# Mutating a nanobody against a Nannocystis cupin domain-containing protein

The target is a cupin domain-containing protein from Nannocystis, possibly just one domain of it: MSRTGSAILFLIAMTAGCDRAPTTKSEPTPAEVAKPEPPKSPPLPAAVTSLAQAEHRQKGGGAAQIWALARGQNAFLGKLEMAPGGKVPEHRDPTEEYIHILSGSGKFMIDGQSHEVGPGTTIYMPPGALVSFENGPEPLVAIQVFAGPEPAAKYDAWERVPASP

The starting nanobody, numbered sequentially along its chain: QVQLQESGGGLVQPGGSLRLSCAASGDIFSGGLMGWYRQAPGHQRELVAVKGSFGNTKYTESVKGRFTISRDNARKMVYLQMNSLKPEDTAVYYCNARVVIFGADDFEEYDYWGQGTQVTVSS

The two are predicted to dock like this:
């Protein structure tokens, strides 16, 4: 059974404790006034960042590379490069993932379905999707978003790449 | 261990054809990239053709339309059909098999090469 709750806030009519009016109301339940939202973290400051300024990390001696283009409160944005023939084994992430391919081609498996992808393709993976990927014979270059950003924490273990001399 | 064994090289006149074969042993052939590189004396080894496990191919520009890579996974073979051969195709041709696996906590890279087979195109 799905739980379908639509809370629609309508102004005003109230009776305490009882209600059965099938019509729009005349009065005063205690309005369920809008609940105060829980406190939120302060906003991060605005940033404008070039690729040359971005934190650059690699795995496997450069076989995979990530530039952390932006780390927001609700999302991670990166530029991802993968060597020809690279494979990402089957996994699930707890948050949404978006990938937009700039160059190269490969094959995603998403929840048992095969998707060949190439330049201009956008891939959306909902939380918990079962995903694997195999890159083709060209280097892959893509933009990657995690919304929320938690899966991007894996990149903290990758090797930092010093700025080019 | 994966081993790669090339065959099918030889001497041929310009405009002729050859078919190179590469027999692979081990499990690498069921995945990853397989293909052919070549090296002429005094030159760096260069890509000729590569084919992925799902069928995508890449050719160096100078061989497009003349060479065709194919792959028979059941027989663990990769082939290079070389047509309209030119003197500049003269080289040692190497079979290559490669896969890179990005595991959660590890990284595995496999890069295997055959011993090479000579192709000579001369009149």
């Amino acid at each position: 059974m799905s739980r379908t709750g639509s809370a629609i806030l309508f102004l005003i009519a109230m009776t305490a404790g009882c209600d059965r009016a099938p019509t729009t109301k005349s009065e005063p339940t205690p309005a369920e006034v809008a609940k105060p939202e829980p406190p939120k973290s302060p906003p991060l400051p605005a940033a404008v960042t070039s690729l040359a300024q971005a934190e650059h990390r690699q795995k496997g001696g450069g076989a995979a590379q990530i530039w952390a283009l932006a780390r927001g409160q609700n999302a991670f944005l990166g530029k991802l490069e993968m060597a020809p023939g690279g494979k990402v084994p089957e996994h699930r992430d707890p948050t949404e993932e978006y990938i937009h391919i700039l160059s190269g081609s490969g094959k995603f498996m998403i929840d048992g379905q095969s998707h060949e992808v190439g330049p201009g393709t956008t891939i959306y993976m909902p939380p918990g999707a079962l995903v694997s990927f195999e890159n083709g014979p060209e280097p892959l270059v893509a933009i990657q978003v995690f919304a929320g950003p938690e899966p991007a924490a894996k990149y903290d273990a990758w090797e930092r790449v010093p700025a080019s001399p | 261990q994966v081993q790669l064994q090339e065959s099918g090289g030889g001497l041929v006149q310009p405009g002729g054809s050859l078919r190179l074969s590469c027999a692979a042993s081990g499990d690498i052939f069921s995945g990853g990239l397989m293909g052919w590189y070549r090296q002429a004396p005094g030159h760096q080894r260069e890509l000729v053709a590569v084919k992925g496990s799902f069928g995508n191919t890449k050719y160096t520009e100078s061989v497009k339309g003349r060479f065709t890579i194919s792959r028979d996974n059941a027989r663990k073979m990769v082939y290079l059909q070389m047509n309209s051969l030119k003197p500049e195709d003269t080289a040692v041709y190497y079979c290559n098999a490669r896969v890179v696996i990005f595991g959660a906590d590890d990284f595995e890279e496999y890069d295997y090469w055959g011993q090479g087979t000579q192709v000579t195109v001369s009149s």

All structures and outcomes here are computed predictions, with no affinity measurements behind them.

## V50T

What happens when the nanobody's CDR2 receives V50T?

The mutation is predicted to be very harmful. V50 only grazes target P137, and with threonine there the nanobody can no longer be placed reliably. Trading a methyl for a hydroxyl may disturb the nanobody's own packing, but so faint a contact does not explain the loss. The starting design remains the running best.

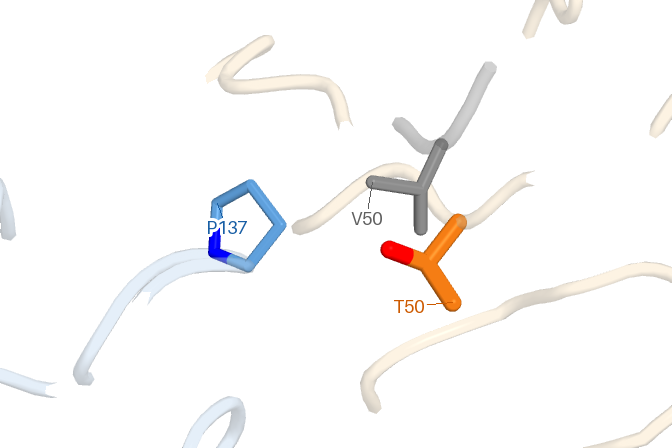
V50T near target P137, with the old side chain in gray, the new one in orange and target residues in blue. Dashes in these pictures mark polar contacts in a single prediction; the text follows the consensus of the predictions, so the two can differ.

## G32I and F102Y

How does a candidate with G32I in CDR1 and F102Y in CDR3 fare?

The modelled interface deteriorates sharply, leaving no dependable pose. In the running best, G32 brushes target K87 and E134, while F102 rests against target A63, A64, M82 and G86 and hydrogen-bonds backbone to backbone with K87. One mutation adds bulk and the other puts a hydroxyl on a largely nonpolar patch. Either could be responsible, and both are dropped.

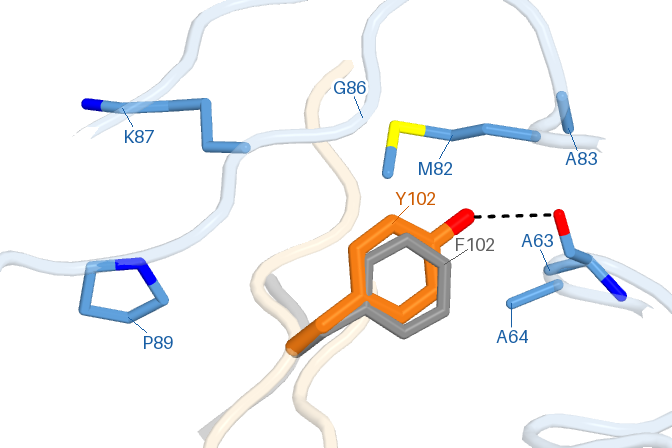
F102Y with target A63, A64, M82, A83, G86, K87 and P89.

## F102G

What does F102G do to CDR3?

It is predicted to be severely damaging, and no trustworthy complex emerges. Glycine could in principle keep the backbone bond to target K87, but it has no side chain to cover A63, A64 and M82. Lost nonpolar contact and a floppier loop are plausible causes. F102 stays.

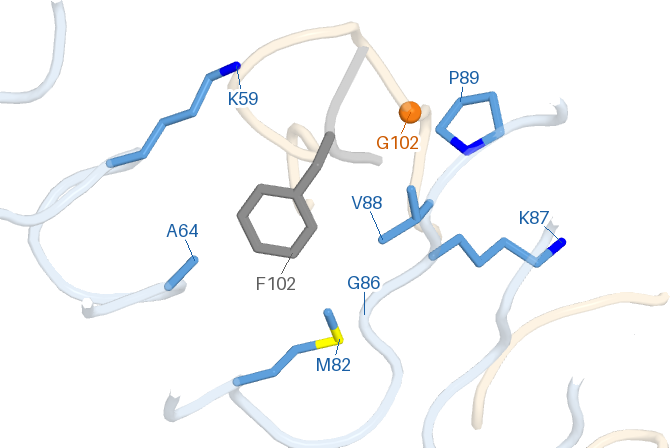
F102G laid onto the earlier design's pose, with target residues including A64, M82 and K87.

## V99W and F102Y

How do V99W and F102Y, both in CDR3, compare with the running best?

Together they are predicted to be harmful. W99 leans on target K87 as valine does. Y102 keeps the phenylalanine's contacts, reaches target V88 and hydrogen-bonds to the backbone of A63. Elsewhere, the nanobody's N56 gains a hydrogen bond to target S105, and its V100 a backbone bond to G85.

These additions do not account for the decline. Burying a hydroxyl or fitting a tryptophan may carry a cost, but the two cannot be separated here, and neither is kept.

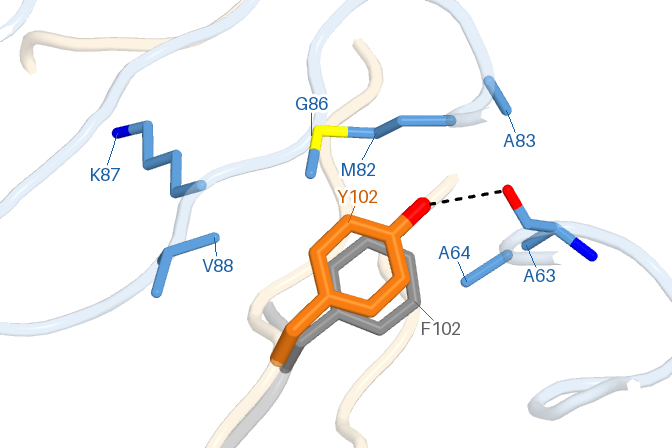
F102Y with target residues including A63, M82, K87 and V88.

## L33Y

What follows from L33Y in CDR1?

This candidate is predicted to be highly damaging and has no reliable pose. L33 nestles against target P84, G85 and P137, a surface of proline rings and exposed backbone. Leucine's shape probably suits that spot in a way that a long, flat tyrosine does not. The running best is unchanged.

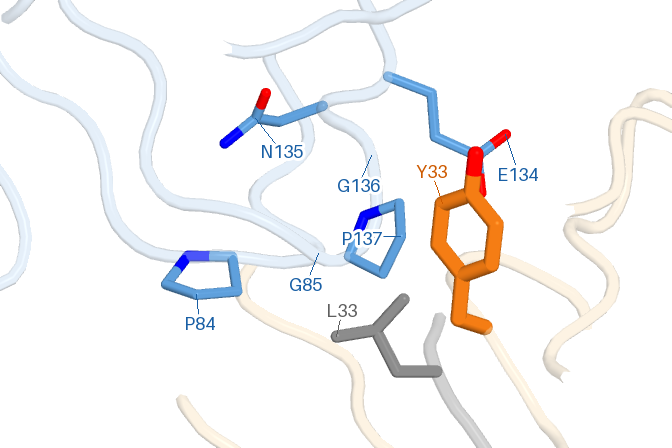
L33Y beside target residues including P84, G85 and P137.

## N56Y

What is the effect of N56Y in CDR2?

The modelled interface deteriorates badly. N56 lies against target P137, whereas the tyrosine candidate cannot be positioned with any certainty. Aromatic rings often stack well on proline, but there may be too little room here. The asparagine is retained.

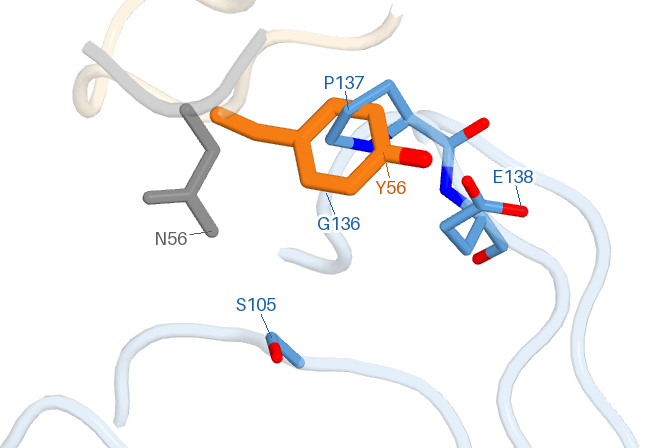
N56Y laid onto the earlier design's pose, with target S105, G136, P137 and E138.

## L33E and I101R

How does the nanobody respond to L33E in CDR1 together with I101R in CDR3?

The pair is predicted to be very harmful, with no credible pose remaining. Both original side chains meet target prolines: L33 touches P84 and P137, and I101 touches P89. Charged groups are costly to strip of water, and proline rings offer no compensating charge. That reasoning could apply to either mutation, and both are discarded.

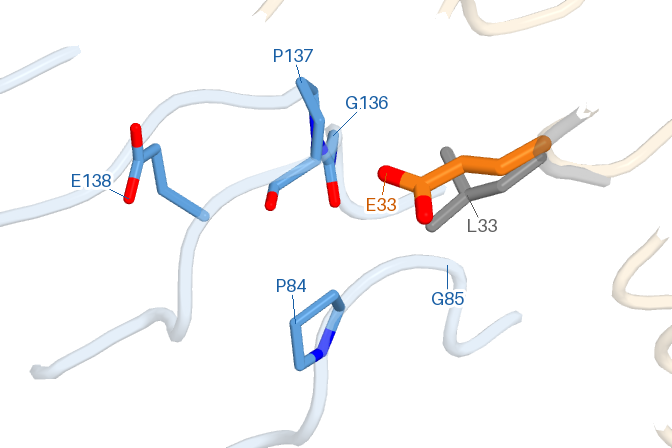
L33E laid onto the earlier design's pose, with target residues including P84, G85 and P137.

## G32L

What comes of G32L in CDR1?

It is predicted to be tolerated, with no clear gain. Glycine's faint contact with target K87 and E134 disappears, and leucine finds no lasting partner, which suggests that its side chain stays clear of the interface. Hydrogen bonds appear from the nanobody's N56 to target S105 and from its V100 to G85, without shifting the outcome. The starting design is still the running best.

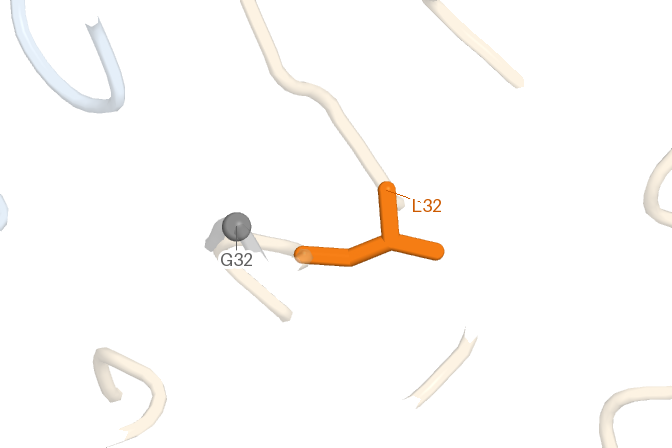
G32L, with the old binder laid onto the new pose and no target residue close enough to draw.

## F107V

What does F107V in CDR3 bring about?

The modelled interface improves. F107 sits against target G60 and A63, while V107 settles against K59 and G60. The nanobody's V100 also gains a backbone hydrogen bond to target G85. A compact nonpolar side chain may let CDR3 seat more comfortably, although that bond also appears in candidates that do not improve. The F107V candidate becomes the running best.

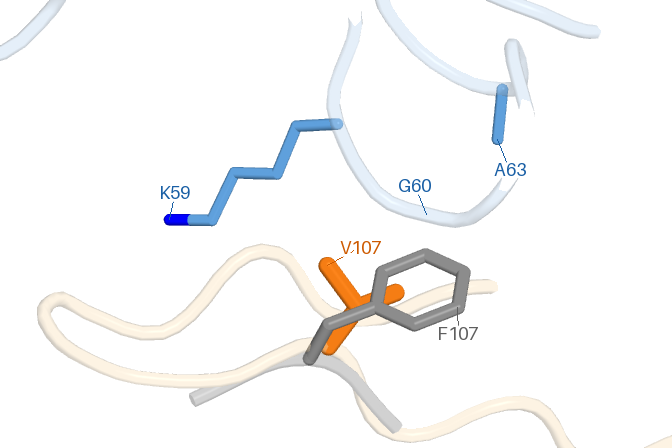
F107V with target K59, G60 and A63.

## V100F

With V107 in place, what does V100F do in CDR3?

The mutation is predicted to be damaging. V100 engages the target through backbone hydrogen bonds to G85 and K87. Phenylalanine preserves these and adds contact with target A63 and A83, so no lost contact explains the result. The ring may crowd or strain this closely paired stretch of backbone. Valine stays.

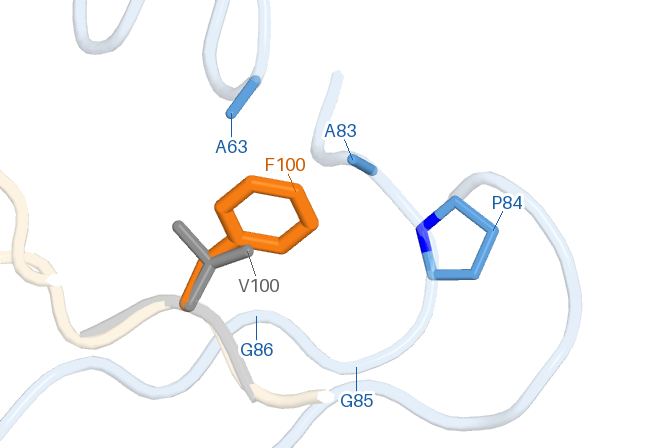
V100F with target A63, A83, P84, G85 and G86.

## K58Y and E109R

What results from combining K58Y in CDR2 with E109R in CDR3?

The modelled interface deteriorates. K58 lies along target P137 and E138 and forms a salt bridge with E138, but tyrosine keeps only the proline contact. The nanobody's F54 also loses touch with target G136. Meanwhile, R109 hydrogen-bonds to the backbone of target G60, which glutamate only skims. The missing salt bridge is a likely cause, though it is not tested separately. This pair is not carried forward.

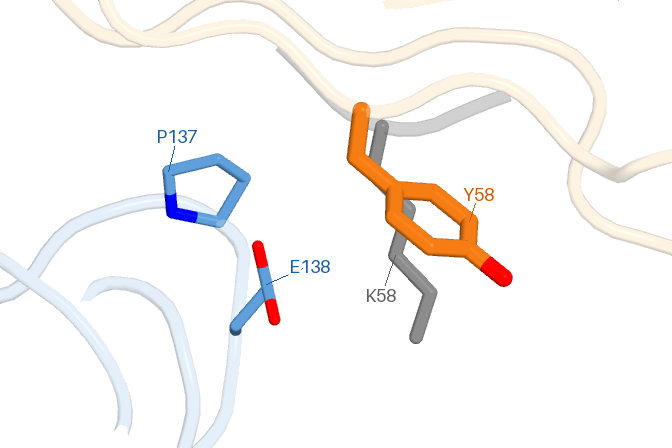
K58Y with target P137 and E138.

## R98V and V107S

How does CDR3 fare with R98V and V107S?

This combination is predicted to be severely harmful, and the nanobody adopts a different pose. R98 originally just reaches target P84, whereas V98 lands against G60. S107 keeps valine's contact with target K59 but loses G60. Removing the arginine could reshape CDR3, and serine offers less nonpolar surface than valine, so the cause is ambiguous. The running best stands.

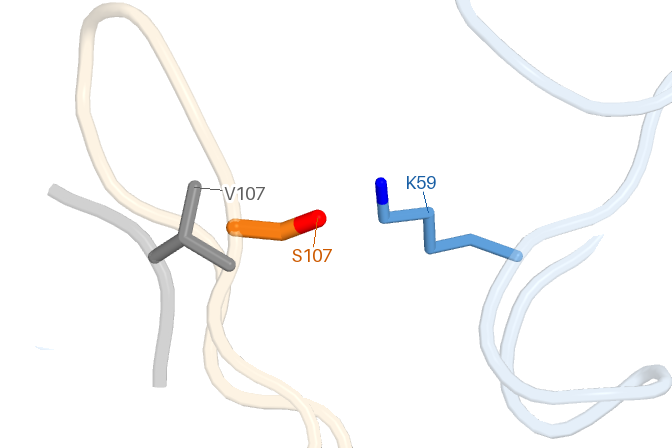
V107S near target K59, with the old binder laid onto the new pose.

## G32F

What happens with G32F in CDR1?

It is predicted to be harmless but brings no advantage. In the running best, the backbone of G32 hydrogen-bonds to target E134. F32 makes no persistent target contact, and neighboring L33 loses its contact with target G136. As with leucine, position 32 seems able to take bulk without putting it to use. Glycine is kept.

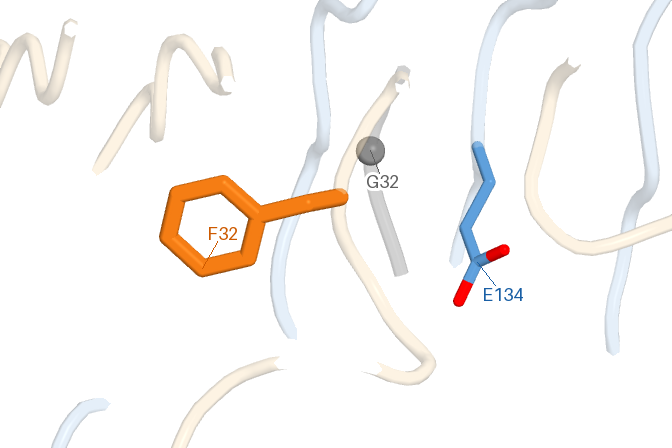
G32F near target E134.

## T57S and F102Y

What is the outcome of T57S in CDR2 alongside F102Y in CDR3?

The modelled interface deteriorates steeply. T57 grazes target P137, and serine lets go of it. Y102 retains the phenylalanine's contacts, adds target V88 and hydrogen-bonds to the backbones of A63 and A83. However, the nanobody's N56 and K58 lose contact with target P137, and L33 with G136. Accommodating the hydroxyl might pull the nanobody away from that loop, but this candidate alone cannot assign the blame. Neither mutation is kept.

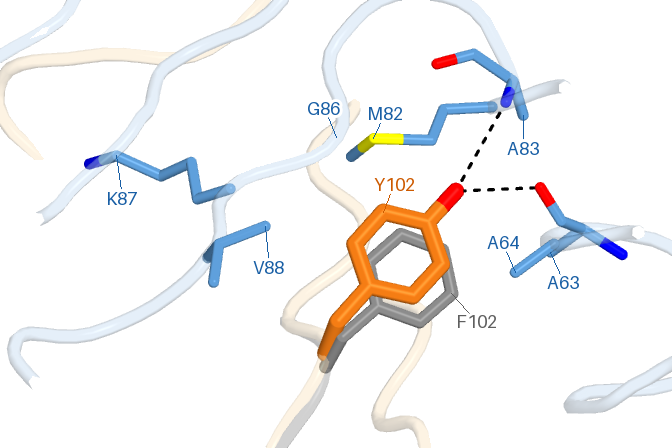
F102Y with target residues including A63, M82, A83 and V88.

## F102I and E109R

Where do F102I and E109R, both in CDR3, leave the design?

The pair is predicted to be advantageous. I102 gives up contact with target G86 but still covers A63, A64 and M82 and keeps the backbone bond to K87. R109 turns a glancing contact with target G60 into a hydrogen bond to its backbone.

Isoleucine is nonpolar and favors an extended backbone, which may suit the pairing with the target's strand, and arginine can donate to a backbone carbonyl where glutamate cannot. Neither is tested alone, so they share the credit. Both join V107 in the new running best.

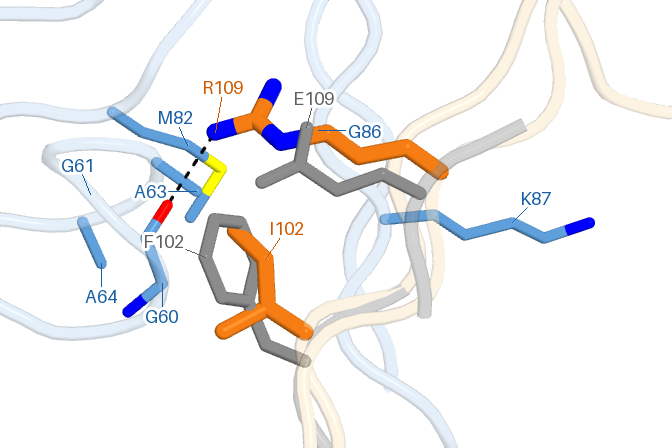
F102I and E109R with target residues including G60, A63, A64, M82 and K87.

## T57S

What does T57S do by itself in CDR2?

The mutation is predicted to be tolerated, leaving things about level. Serine brushes target P137 just as threonine does, so the methyl group appears to matter little. This points to F102Y as the likelier problem in their earlier pairing, though the background now differs. The running best keeps T57.

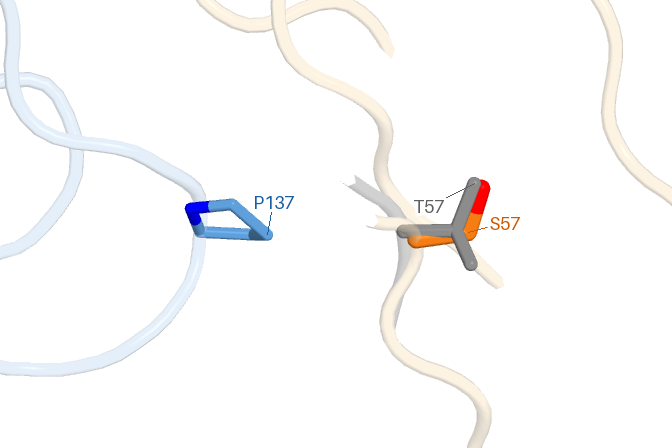
T57S near target P137.

## I102Q

How does I102Q in CDR3 turn out?

It is predicted to be very damaging. Glutamine keeps the backbone bond to target K87, still touches A63 and M82, and adds a hydrogen bond to the backbone of A63. It loses target A64, and the nanobody's A104 loses its backbone bond to K59. As the tyrosine candidates also suggest, a hydrogen bond seems poor compensation for placing a polar group on this patch. I102 remains.

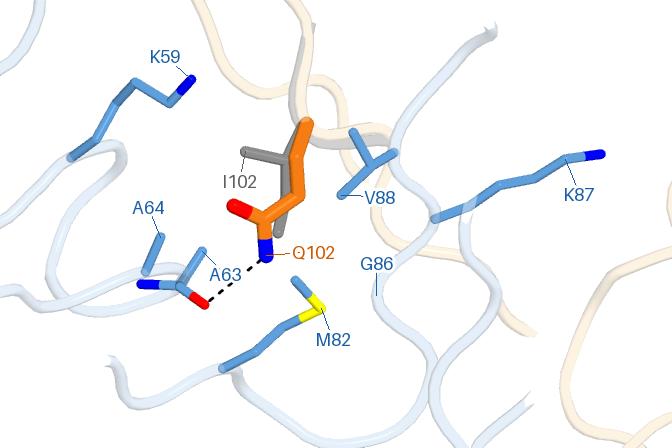
I102Q with target residues including K59, A63, A64, M82 and K87.

## L33P

What is the consequence of L33P in CDR1?

The change is predicted to be extremely harmful, and the complex can no longer be modelled dependably. In the running best, L33 spans target P84, G85, G136 and P137. Proline is shorter, restricts the backbone and lacks an amide hydrogen, so it may both leave a gap and distort the nanobody. Leucine is retained.

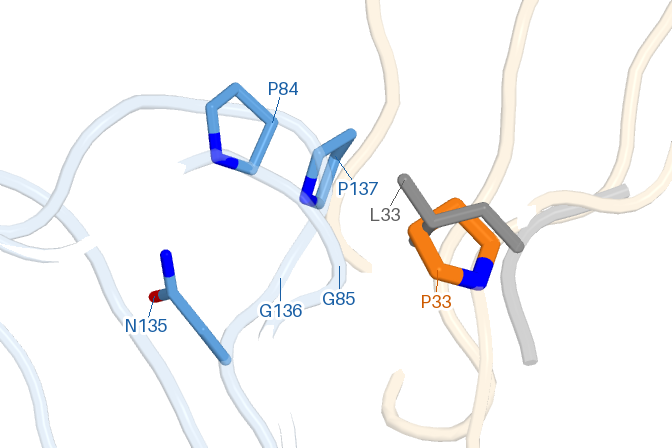
L33P with target P84, G85, N135, G136 and P137.

## What this target wants from a binder

The best design overall carries F102I, F107V and E109R, and is predicted to be far better than the start, with a confidently modelled interface. Its sequence is: QVQLQESGGGLVQPGGSLRLSCAASGDIFSGGLMGWYRQAPGHQRELVAVKGSFGNTKYTESVKGRFTISRDNARKMVYLQMNSLKPEDTAVYYCNARVVIIGADDVERYDYWGQGTQVTVSS

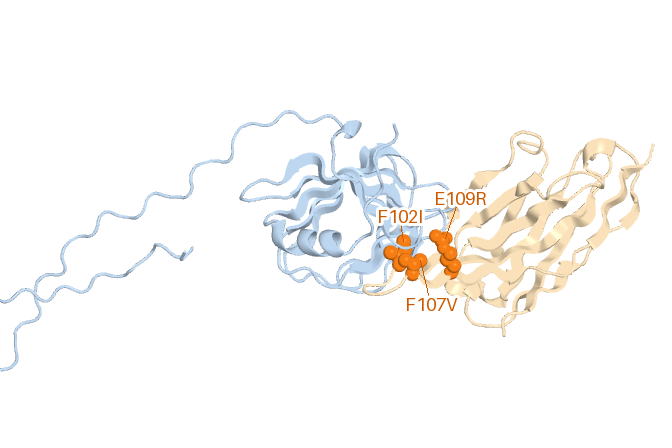
The final complex, with the target in pale blue, the binder in pale orange and the side chains that differ from the start as orange spheres.

The predictions favor a CDR3 that hydrogen-bonds through its backbone: V100 to target G85 and K87, I102 to K87, and G103 and A104 to K59. They favor modest nonpolar side chains along it, with isoleucine at 102 over target A63, A64 and M82, and valine at 107 against K59, G60 and A63. The nanobody's V99 and I101 cover target K87 and P89, and R109, adopted together with I102, reaches the backbone of G60.

Around target P137, the predictions favor keeping the nanobody's L33, V50 and N56, along with K58 for its salt bridge to E138. The nanobody's S53 bonds to target E134, and its F54 lies across G106, K107, E116 and E134 to G136, though neither position is mutated. Position 32 tolerates leucine or phenylalanine, and 57 tolerates serine, without predicted benefit.

The predictions disfavor glycine or polar groups at nanobody position 102, aromatic rings at 56 or 100, threonine at 50 and every replacement tried for L33. Several candidates gain contacts and still fare worse, so a good fit appears to matter more than an extra hydrogen bond or a larger side chain.